Replacements in a nanobody against a Tissierella helix-turn-helix protein

A lysine in a loop just beyond a helix, next to a patch of isoleucine and leucine, marks the binding site on this target, an HTH cro/C1-type domain-containing protein from Tissierella. All structures and binding outcomes here come from computation, not measurement.

Target sequence: MIITRELLINKRIENKLTQKNLAEIIGISQQMISLIETEKRKPTIEIAKRLEILFKTPMEELFPDIFSNIN

Starting nanobody: QVQLQESGGGLVQAGGSLRLTCALSERTDSFGVLGWFRQPPGKEREFVASLWTSDGSTHYTDSVKGRFTISRDNAENTLYLQMNSLKTEDTAVYYCAAFPSDRSDRSPTPIYWGQGTQVTVSS

Backbone model:
């Protein structure tokens, strides 16, 4: 099984954040975080930007499945 | 090395107000996100509020909306939490937190935490 958003999950865990904590910090539901981390939902641009800011990591690296085939 | 120091906690009667202060060793604009968390007695640490320095947006846990206000003073390297209409359920150790915004750090970047300040709300 290939998990292309593994870096996103690892950044959350490295910062000692639960999915609930991350959702609260960003201002979305915990369910939305779970769906995004498991590739069942695309983040909005606003959510992707907030995750980039929060984790100091380009959104292209957090979401390689979204950005790998556009260019 | 980022250092955070909370102050302003204490004993207050229900309905009262307190303002917590977090002194940072760097300007608040050095961080992408600033926040307050709290740990009630015998419970896990929980989110209280966040402030996003990029656009100034704020988020609050439901139990404090309308009563608590997160703010900052970049010139004084300071984060604030104004707490009004305090309730006994607000009793907790309050922690400030900072998320670095600088992308030059290639190691895992931890959340920086203060040591905590006790807030006790009596009836």
């Amino acid at each position: 099984m290939i998990i292309t958003r593994e870096l996103l999950i690892n950044k959350r865990i490295e910062n000692k954040l639960t999915q609930k904590n991350l959702a609260e910090i960003i201002g979305i539901s915990q369910q939305m975080i779970s769906l995004i981390e498991t590739e069942k939902r695309k983040p909005t641009i606003e959510i992707a930007k907030r995750l980039e800011i929060l984790f100091k990591t380009p959104m292209e690296e957090l979401f390689p499945d979204i950005f790998s085939n556009i260019n | 090395q980022v250092q955070l120091q909370e102050s302003g906690g204490g004993l207050v009667q229900a309905g009262g107000s307190l303002r917590l202060t977090c002194a940072l060793s760097e300007r608040t604009d050095s961080f992408g996100v600033l926040g307050w968390f709290r740990q009630p007695p015998g419970k896990e640490r929980e989110f209280v509020a966040s402030l996003w320095t990029s656009d100034g947006s704020t988020h609050y846990t439901d139990s404090v909306k309308g009563r608590f206000t997160i703010s900052r003073d970049n010139a004084e390297n300071t984060l604030y939490l104004q707490m009004n209409s305090l309730k006994t359920e607000d009793t907790a150790v309050y922690y400030c937190a900072a998320f670095p915004s600088d992308r030059s750090d290639r190691s895992p970047t931890p959340i920086y935490w203060g040591q905590g300040t006790q807030v006790t709300v009596s009836s």

Numbering runs sequentially along each chain, without an antibody scheme. Residues belong to the binder unless called the target's. Each mutant is made from, and compared with, the best design so far, called the parent.

Initially, framework residues Phe37 and Phe47 rest against target Ile25, CDR2 lies over target Ile26 and Arg50, and CDR3 reaches target Asn15, Leu54 and Lys56.

1. Q: Would p.Pro108Lys be considered an affinity-maturing change? A: No, predicted affinity stays flat. Pro108 in CDR3 leans on target Glu14, whereas lysine finds no lasting partner despite its complementary charge. Pro110 gains contact with target Asn15, perhaps offsetting the loss. The parent stays.

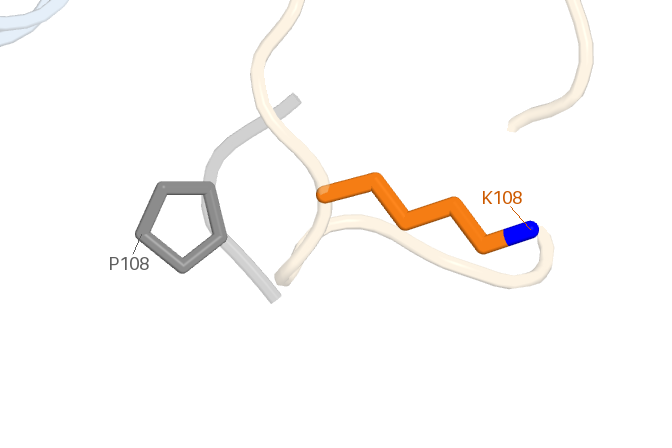
The p.Pro108Lys site with the old binder laid onto the new pose, old side chain gray and new orange; target residues, blue in these close-ups, are too distant to be drawn. Only one of the repeated predictions is pictured each time, with dashes for its possible hydrogen bonds; the text counts only contacts that most of the models share.

2. Q: Do p.Gly32Thr, p.Val33Leu and p.Ser54Leu weaken or strengthen the grip? A: They weaken the predicted grip. In the parent, Val33 in CDR1 meets target Leu54, while Gly32 and Ser54 graze target Ile53. The mutant cannot be placed reliably, so crowding by the larger side chains is only a guess. The parent stays.

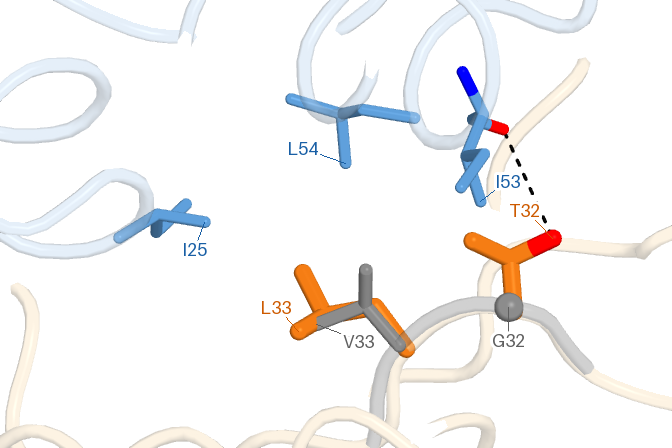
Replacements p.Val33Leu and p.Gly32Thr with target Ile25, Ile53 and Leu54.

3. Q: How does p.Arg103Ser compare with the parent in affinity? A: It is predicted to match closely. Arg103 in CDR3 forms a salt bridge with target Glu52 and lies along target Lys56 and Pro58; serine keeps none of this. The bridge may be worth little because water competes for both charges. The replacement is not kept.

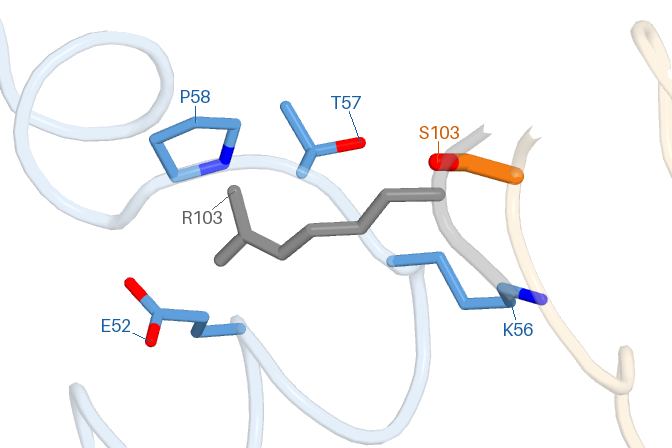
Replacement p.Arg103Ser with target Glu52, Lys56 and Pro58.

4. Q: Briefly, p.Ser57Thr, p.His59Asn and p.Ser101Asp, and binding? A: No appreciable predicted effect. In CDR2, Thr57 keeps serine's hydrogen bond to target Arg50 and adds packing. Asn59 trades histidine's bonds to target Arg50 and the Ile26 backbone for one to the target's Ile25 backbone. Asp101, like serine, only brushes target Lys56. Gains and losses may cancel, and the parent stays.

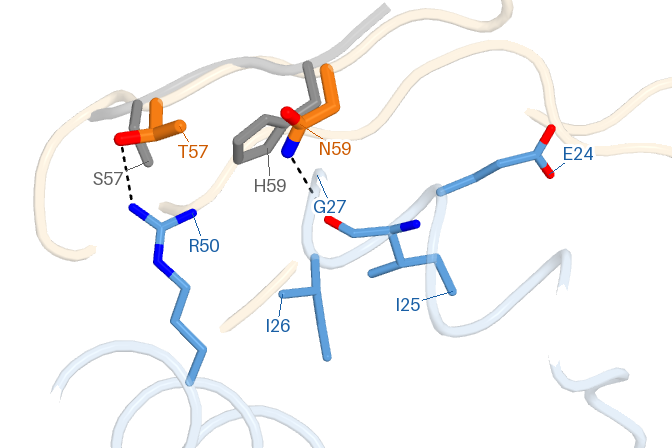
Replacements p.His59Asn and p.Ser57Thr with target Ile25, Ile26, Gly27 and Arg50.

5. Q: Would p.Gly32Leu with p.Trp52Ser mature affinity? A: No, predicted affinity erodes sharply. Trp52 in CDR2 covers target Ile25, Ile26, Arg50 and Ile53, a largely nonpolar surface that serine is probably too small to shield. Leu32 also adds bulk near target Ile53. With no trustworthy pose for the mutant, blame stays unassigned, and both are dropped.

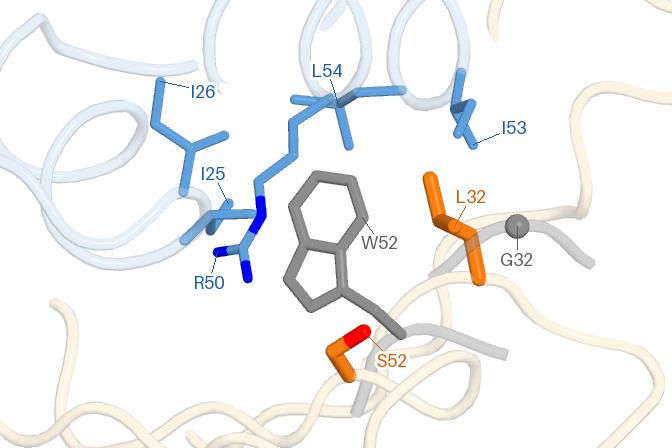
Replacements p.Trp52Ser and p.Gly32Leu with target Ile25, Ile26, Arg50 and Ile53.

6. Q: Do p.Ser101Ala, p.Asp102Ser and p.Arg103Tyr weaken or strengthen the grip? A: Neither, the modelled grip is essentially unchanged. Ala101 remains marginal, Ser102 loses aspartate's backbone hydrogen bond to target Lys56, and Tyr103 touches target Glu52 without a salt bridge. This stretch of CDR3 appears tolerant. The parent stays.

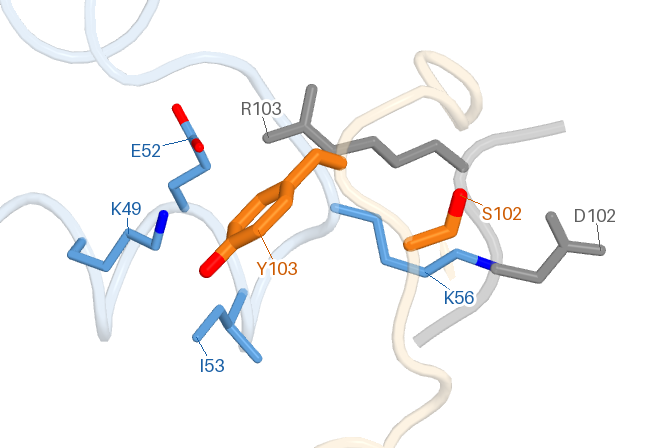
Replacements p.Arg103Tyr and p.Asp102Ser with target Glu52, Ile53 and Lys56, the old binder laid onto the new pose.

7. Q: How does the mutant with p.Ser54Ala and p.Pro100Asp compare with the parent? A: It outperforms the parent in predicted affinity. Pro100 in CDR3 merely rests against target Lys56, while aspartate pairs with its positive charge. Ala54 gives up serine's faint contact with target Ile53. The new salt bridge is the likelier cause, though it is not tested alone. Both replacements carry forward.

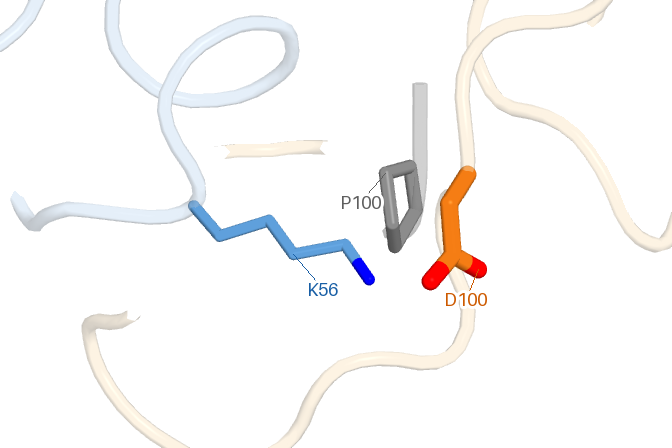
Replacement p.Pro100Asp with target Lys56.

8. Q: Briefly, p.Gly32Ser and p.Asp100Pro, and binding? A: They impair predicted binding. Restoring proline removes the salt bridge to target Lys56, and Arg103 loses contact with that lysine too. Ser32 skims target Ile53 as glycine does. This supports a role for Asp100, although serine may share the blame. The parent stays.

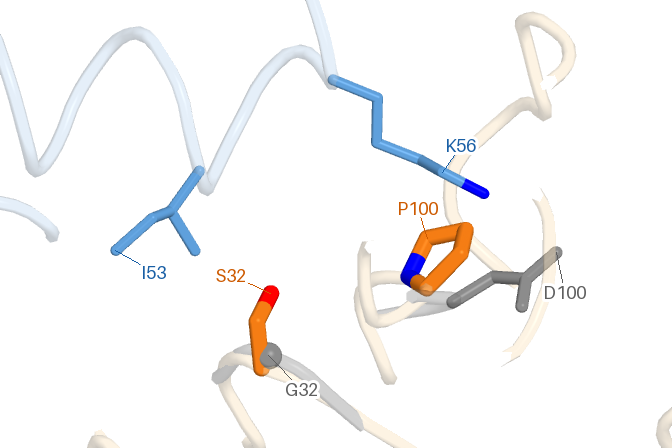
Replacements p.Asp100Pro and p.Gly32Ser with target Ile53 and Lys56.

9. Q: Would p.Val33Arg, p.Ala54Val and p.Thr109Val count as affinity-maturing? A: No, predicted affinity falls steeply. The parent's Val33 contacts target Leu54, Ala54 has no steady partner, and Thr109 grazes target Asn15. A long, charged arginine plausibly suits the leucine poorly, but the mutant's position is too uncertain to tell. The set is dropped.

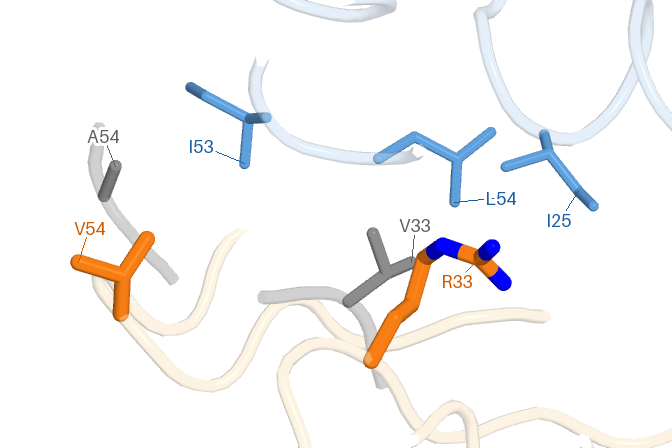
Replacements p.Val33Arg and p.Ala54Val with target Ile25, Ile53 and Leu54.

10. Q: Do p.Thr109Val and p.Pro110Asn weaken or strengthen the grip? A: They strengthen the predicted grip. Pro110 in CDR3 has no lasting contact. Asn110 hydrogen-bonds to target Asn15 through both backbone and side chain, bonds to the target's Leu54 backbone, and lies against target Lys56. Val109 stays peripheral, so asparagine, with the hydrogen-bond donors proline lacks, probably contributes more. Both carry forward.

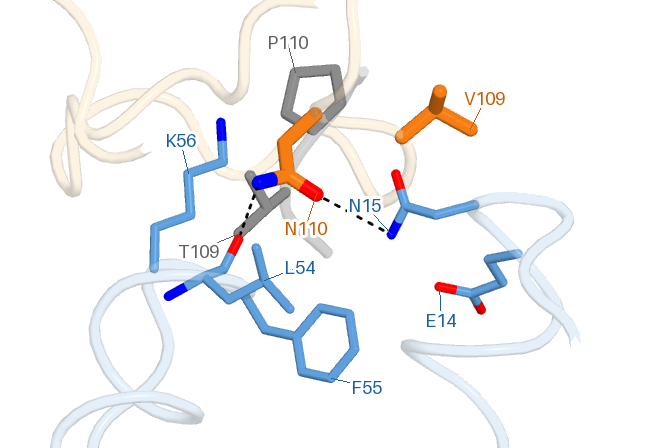
Replacements p.Pro110Asn and p.Thr109Val with target Glu14, Asn15, Leu54 and Lys56, the old binder laid onto the new pose.

11. Q: How does the mutant with p.Asp102Trp and p.Asn110Trp compare with the parent? A: It falls far short in predicted affinity. Trp110 loses asparagine's hydrogen bonds and hardly reaches target Asn15, while position 102 remains marginal beside target Lys56. Arg103 also loses its bridge to target Glu52. A bulky ring seems a poor substitute for the small amide at 110. The parent stays.

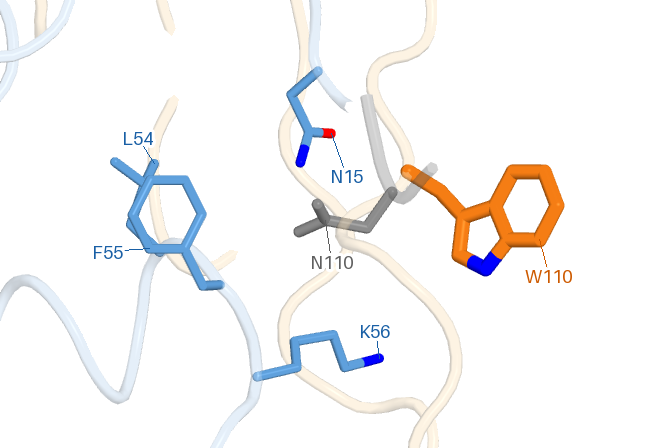
Replacement p.Asn110Trp with target Asn15, Leu54, Phe55 and Lys56.

12. Q: Briefly, p.His59Val, p.Phe99Arg and p.Asp105Glu, and binding? A: They severely impair predicted binding. Val59 still touches target Ile26 and Gly27 but lacks histidine's hydrogen bonds. Arg99 in CDR3 trades phenylalanine's nonpolar contact with target Ile25 and Leu54 for a bond to the latter's backbone and contact with target Lys56. Glu105 loses aspartate's salt bridge to that lysine. Any of these could matter, and none is kept.

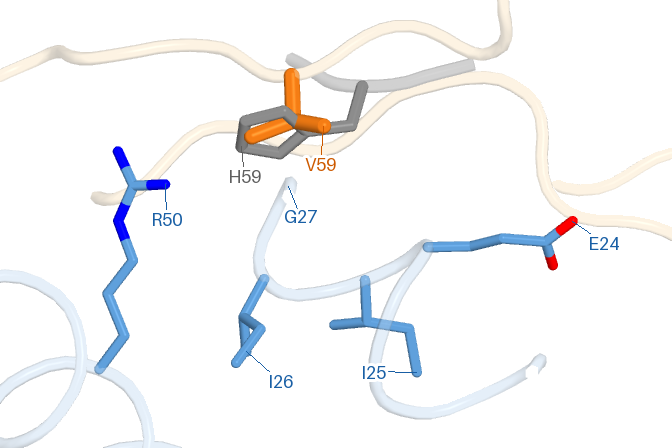
Replacement p.His59Val with target Ile26, Gly27 and Arg50.

13. Q: Would p.Ser57Ile be considered an affinity-maturing change? A: Yes, it matures predicted affinity. Serine's hydrogen bond to target Arg50 gives way to a glancing contact, and His59 loses its bond to that arginine too. Arg103 gains contact with target Pro58. These contacts do not readily explain the gain. Ile57 carries forward.

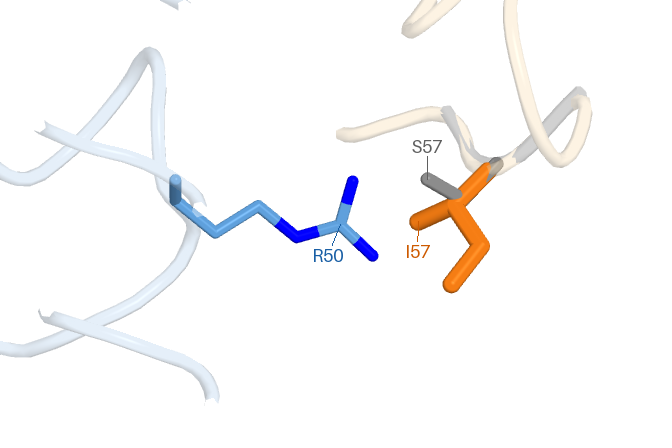
Replacement p.Ser57Ile with target Arg50.

14. Q: Does p.Phe99Tyr weaken or strengthen the grip? A: It greatly weakens the predicted grip. Both rings sit against target Ile25 and Leu54, but in the mutant Trp52 loses target Leu54 and Arg103 loses target Glu52. The added hydroxyl probably fits this nonpolar patch badly and shifts its neighbours. Phe99 stays.

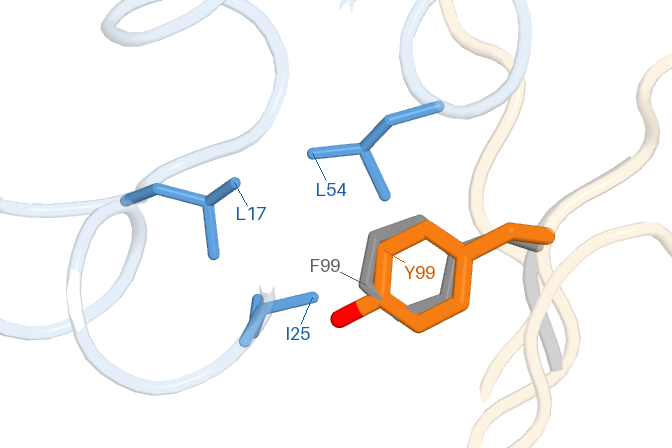
Replacement p.Phe99Tyr with target Leu17, Ile25 and Leu54.

15. Q: How does the mutant with p.Trp52Phe, p.Phe99Met and p.Asn110Ser compare with the parent? A: Its predicted affinity is far lower. Phe52 keeps most of tryptophan's packing but not its hydrogen bond to the target's Ile25 backbone. Met99 still meets target Ile25 and Leu54. Ser110 loses asparagine's bonds to target Asn15 and Leu54, and the Asp100 salt bridge disappears. The causes cannot be separated here, and the parent stays.

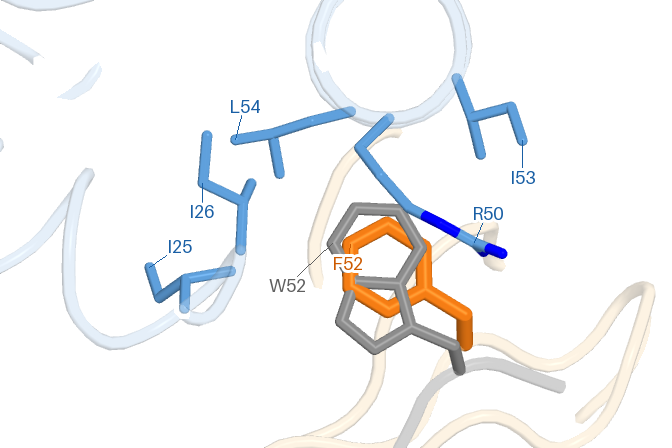
Replacement p.Trp52Phe with target Ile25, Ile26, Arg50, Ile53 and Leu54.

16. Q: Briefly, p.Trp52Phe alone, and binding? A: It improves predicted binding. Phenylalanine gives up target Ile25 and Leu54 but holds target Ile26, Arg50 and Ile53. Ile57 now settles against target Arg50, and Asp102 gains a backbone bond to target Lys56. The smaller ring may let the loops seat better. The previous mutant's loss therefore probably involves Met99, Ser110 or both. Phe52 carries forward.

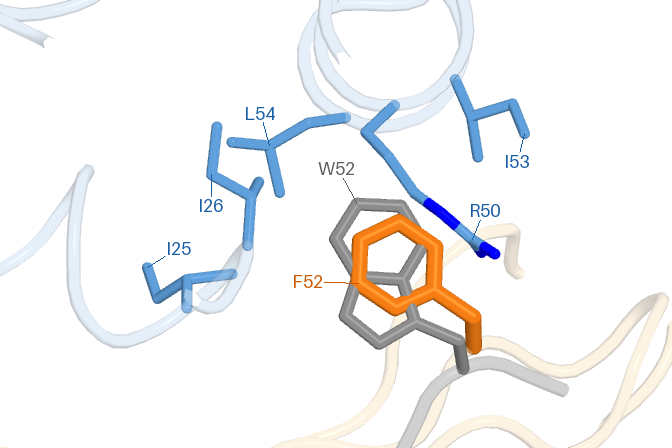
Replacement p.Trp52Phe on its own with target Ile25, Ile26, Arg50, Ile53 and Leu54.

17. Q: Would p.Asp29Ser with p.Pro108Gly mature affinity? A: No, predicted affinity erodes badly. Position 29 in CDR1 has no steady contact either way. Gly108 loses proline's packing against target Glu14 and its backbone bond to target Asn15. Asp100 and Asp102 also lose their links to target Lys56, suggesting a wider CDR3 disturbance. The parent stays.

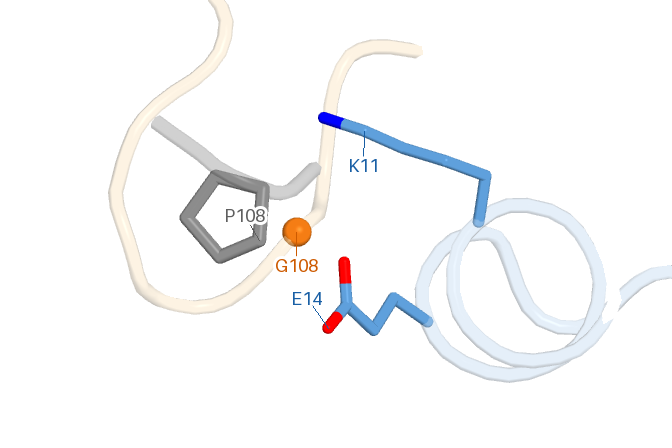
Replacement p.Pro108Gly with target Lys11 and Glu14.

18. Q: Does p.Pro108Gly alone weaken or strengthen the grip? A: It weakens the predicted grip, though less than the pair does. Glycine only skims target Glu14 and Asn15, and Val109 loses its hold on target Glu14. Since lysine is tolerated here in the starting design, glycine's flexibility may be the problem. Contacts do not explain the extra cost with Ser29. The parent stays.

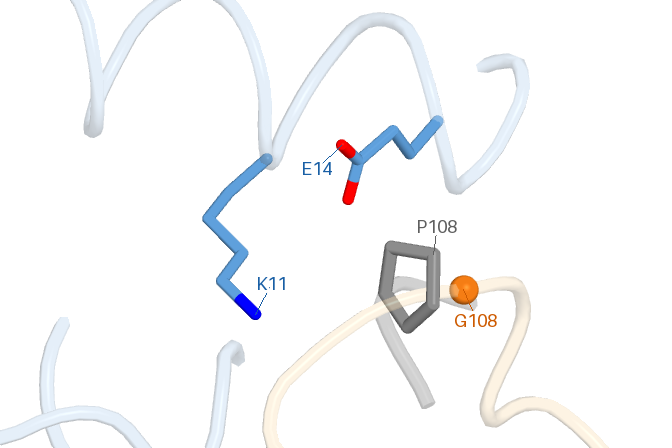
Replacement p.Pro108Gly on its own with target Lys11 and Glu14.

19. Q: How does the mutant with p.Thr53Val, p.Pro108Asn and p.Ile111Leu compare with the parent? A: It outperforms the parent in predicted affinity. Asn108 keeps the backbone bond to target Asn15 and adds hydrogen bonds to target Lys11 and Glu14, as an amide that both donates and accepts can. Leu111 retains isoleucine's contacts with target Asn15 and also reaches target Leu17. Position 53 has no steady partner either way. The credit cannot be divided, and all three are kept.

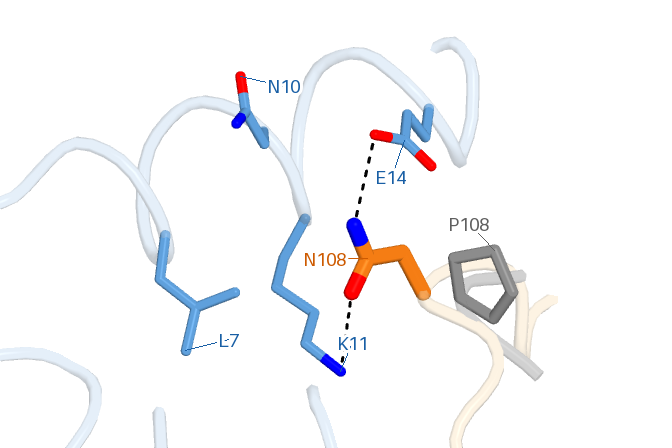
Replacement p.Pro108Asn with target Asn10, Lys11 and Glu14.

This last mutant is the best design overall, with a confidently modelled interface and far better predicted binding than the start. It carries p.Trp52Phe, p.Thr53Val, p.Ser54Ala, p.Ser57Ile, p.Pro100Asp, p.Pro108Asn, p.Thr109Val, p.Pro110Asn and p.Ile111Leu.

Final nanobody: QVQLQESGGGLVQAGGSLRLTCALSERTDSFGVLGWFRQPPGKEREFVASLFVADGITHYTDSVKGRFTISRDNAENTLYLQMNSLKTEDTAVYYCAAFDSDRSDRSNVNLYWGQGTQVTVSS

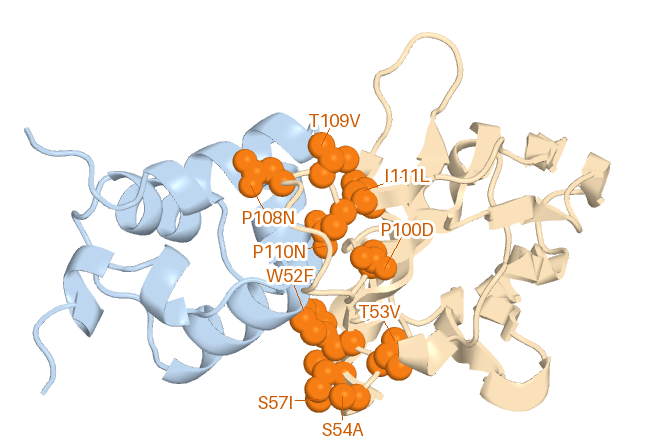
The whole final complex, target pale blue and binder pale orange, with side chains that differ from the start as orange spheres.

The predictions favor nonpolar cover for the target's Ile25, Ile26, Ile53 and Leu54, supplied by Val33, Phe37, Phe47, Phe52 and Phe99. Phenylalanine is preferred to tryptophan at 52 and strongly preferred to tyrosine at 99. Beside target Arg50, Asp55 supplies a salt bridge and isoleucine is favored over serine at 57.

Around that centre, the favored designs offer target Lys56 aspartates at 100 and 105, and meet target Lys11, Glu14 and Asn15 with asparagines at 108 and 110. These choices rest on combined replacements, so their individual worth is less certain. Positions 101 to 103 appear tolerant in the starting design.

The predictions argue against tyrosine at 99 and glycine at 108 directly. On the weaker evidence of combined mutants, they also disfavor larger residues at 32 and 33, serine at 52, and giving up Asp100 or Asn110.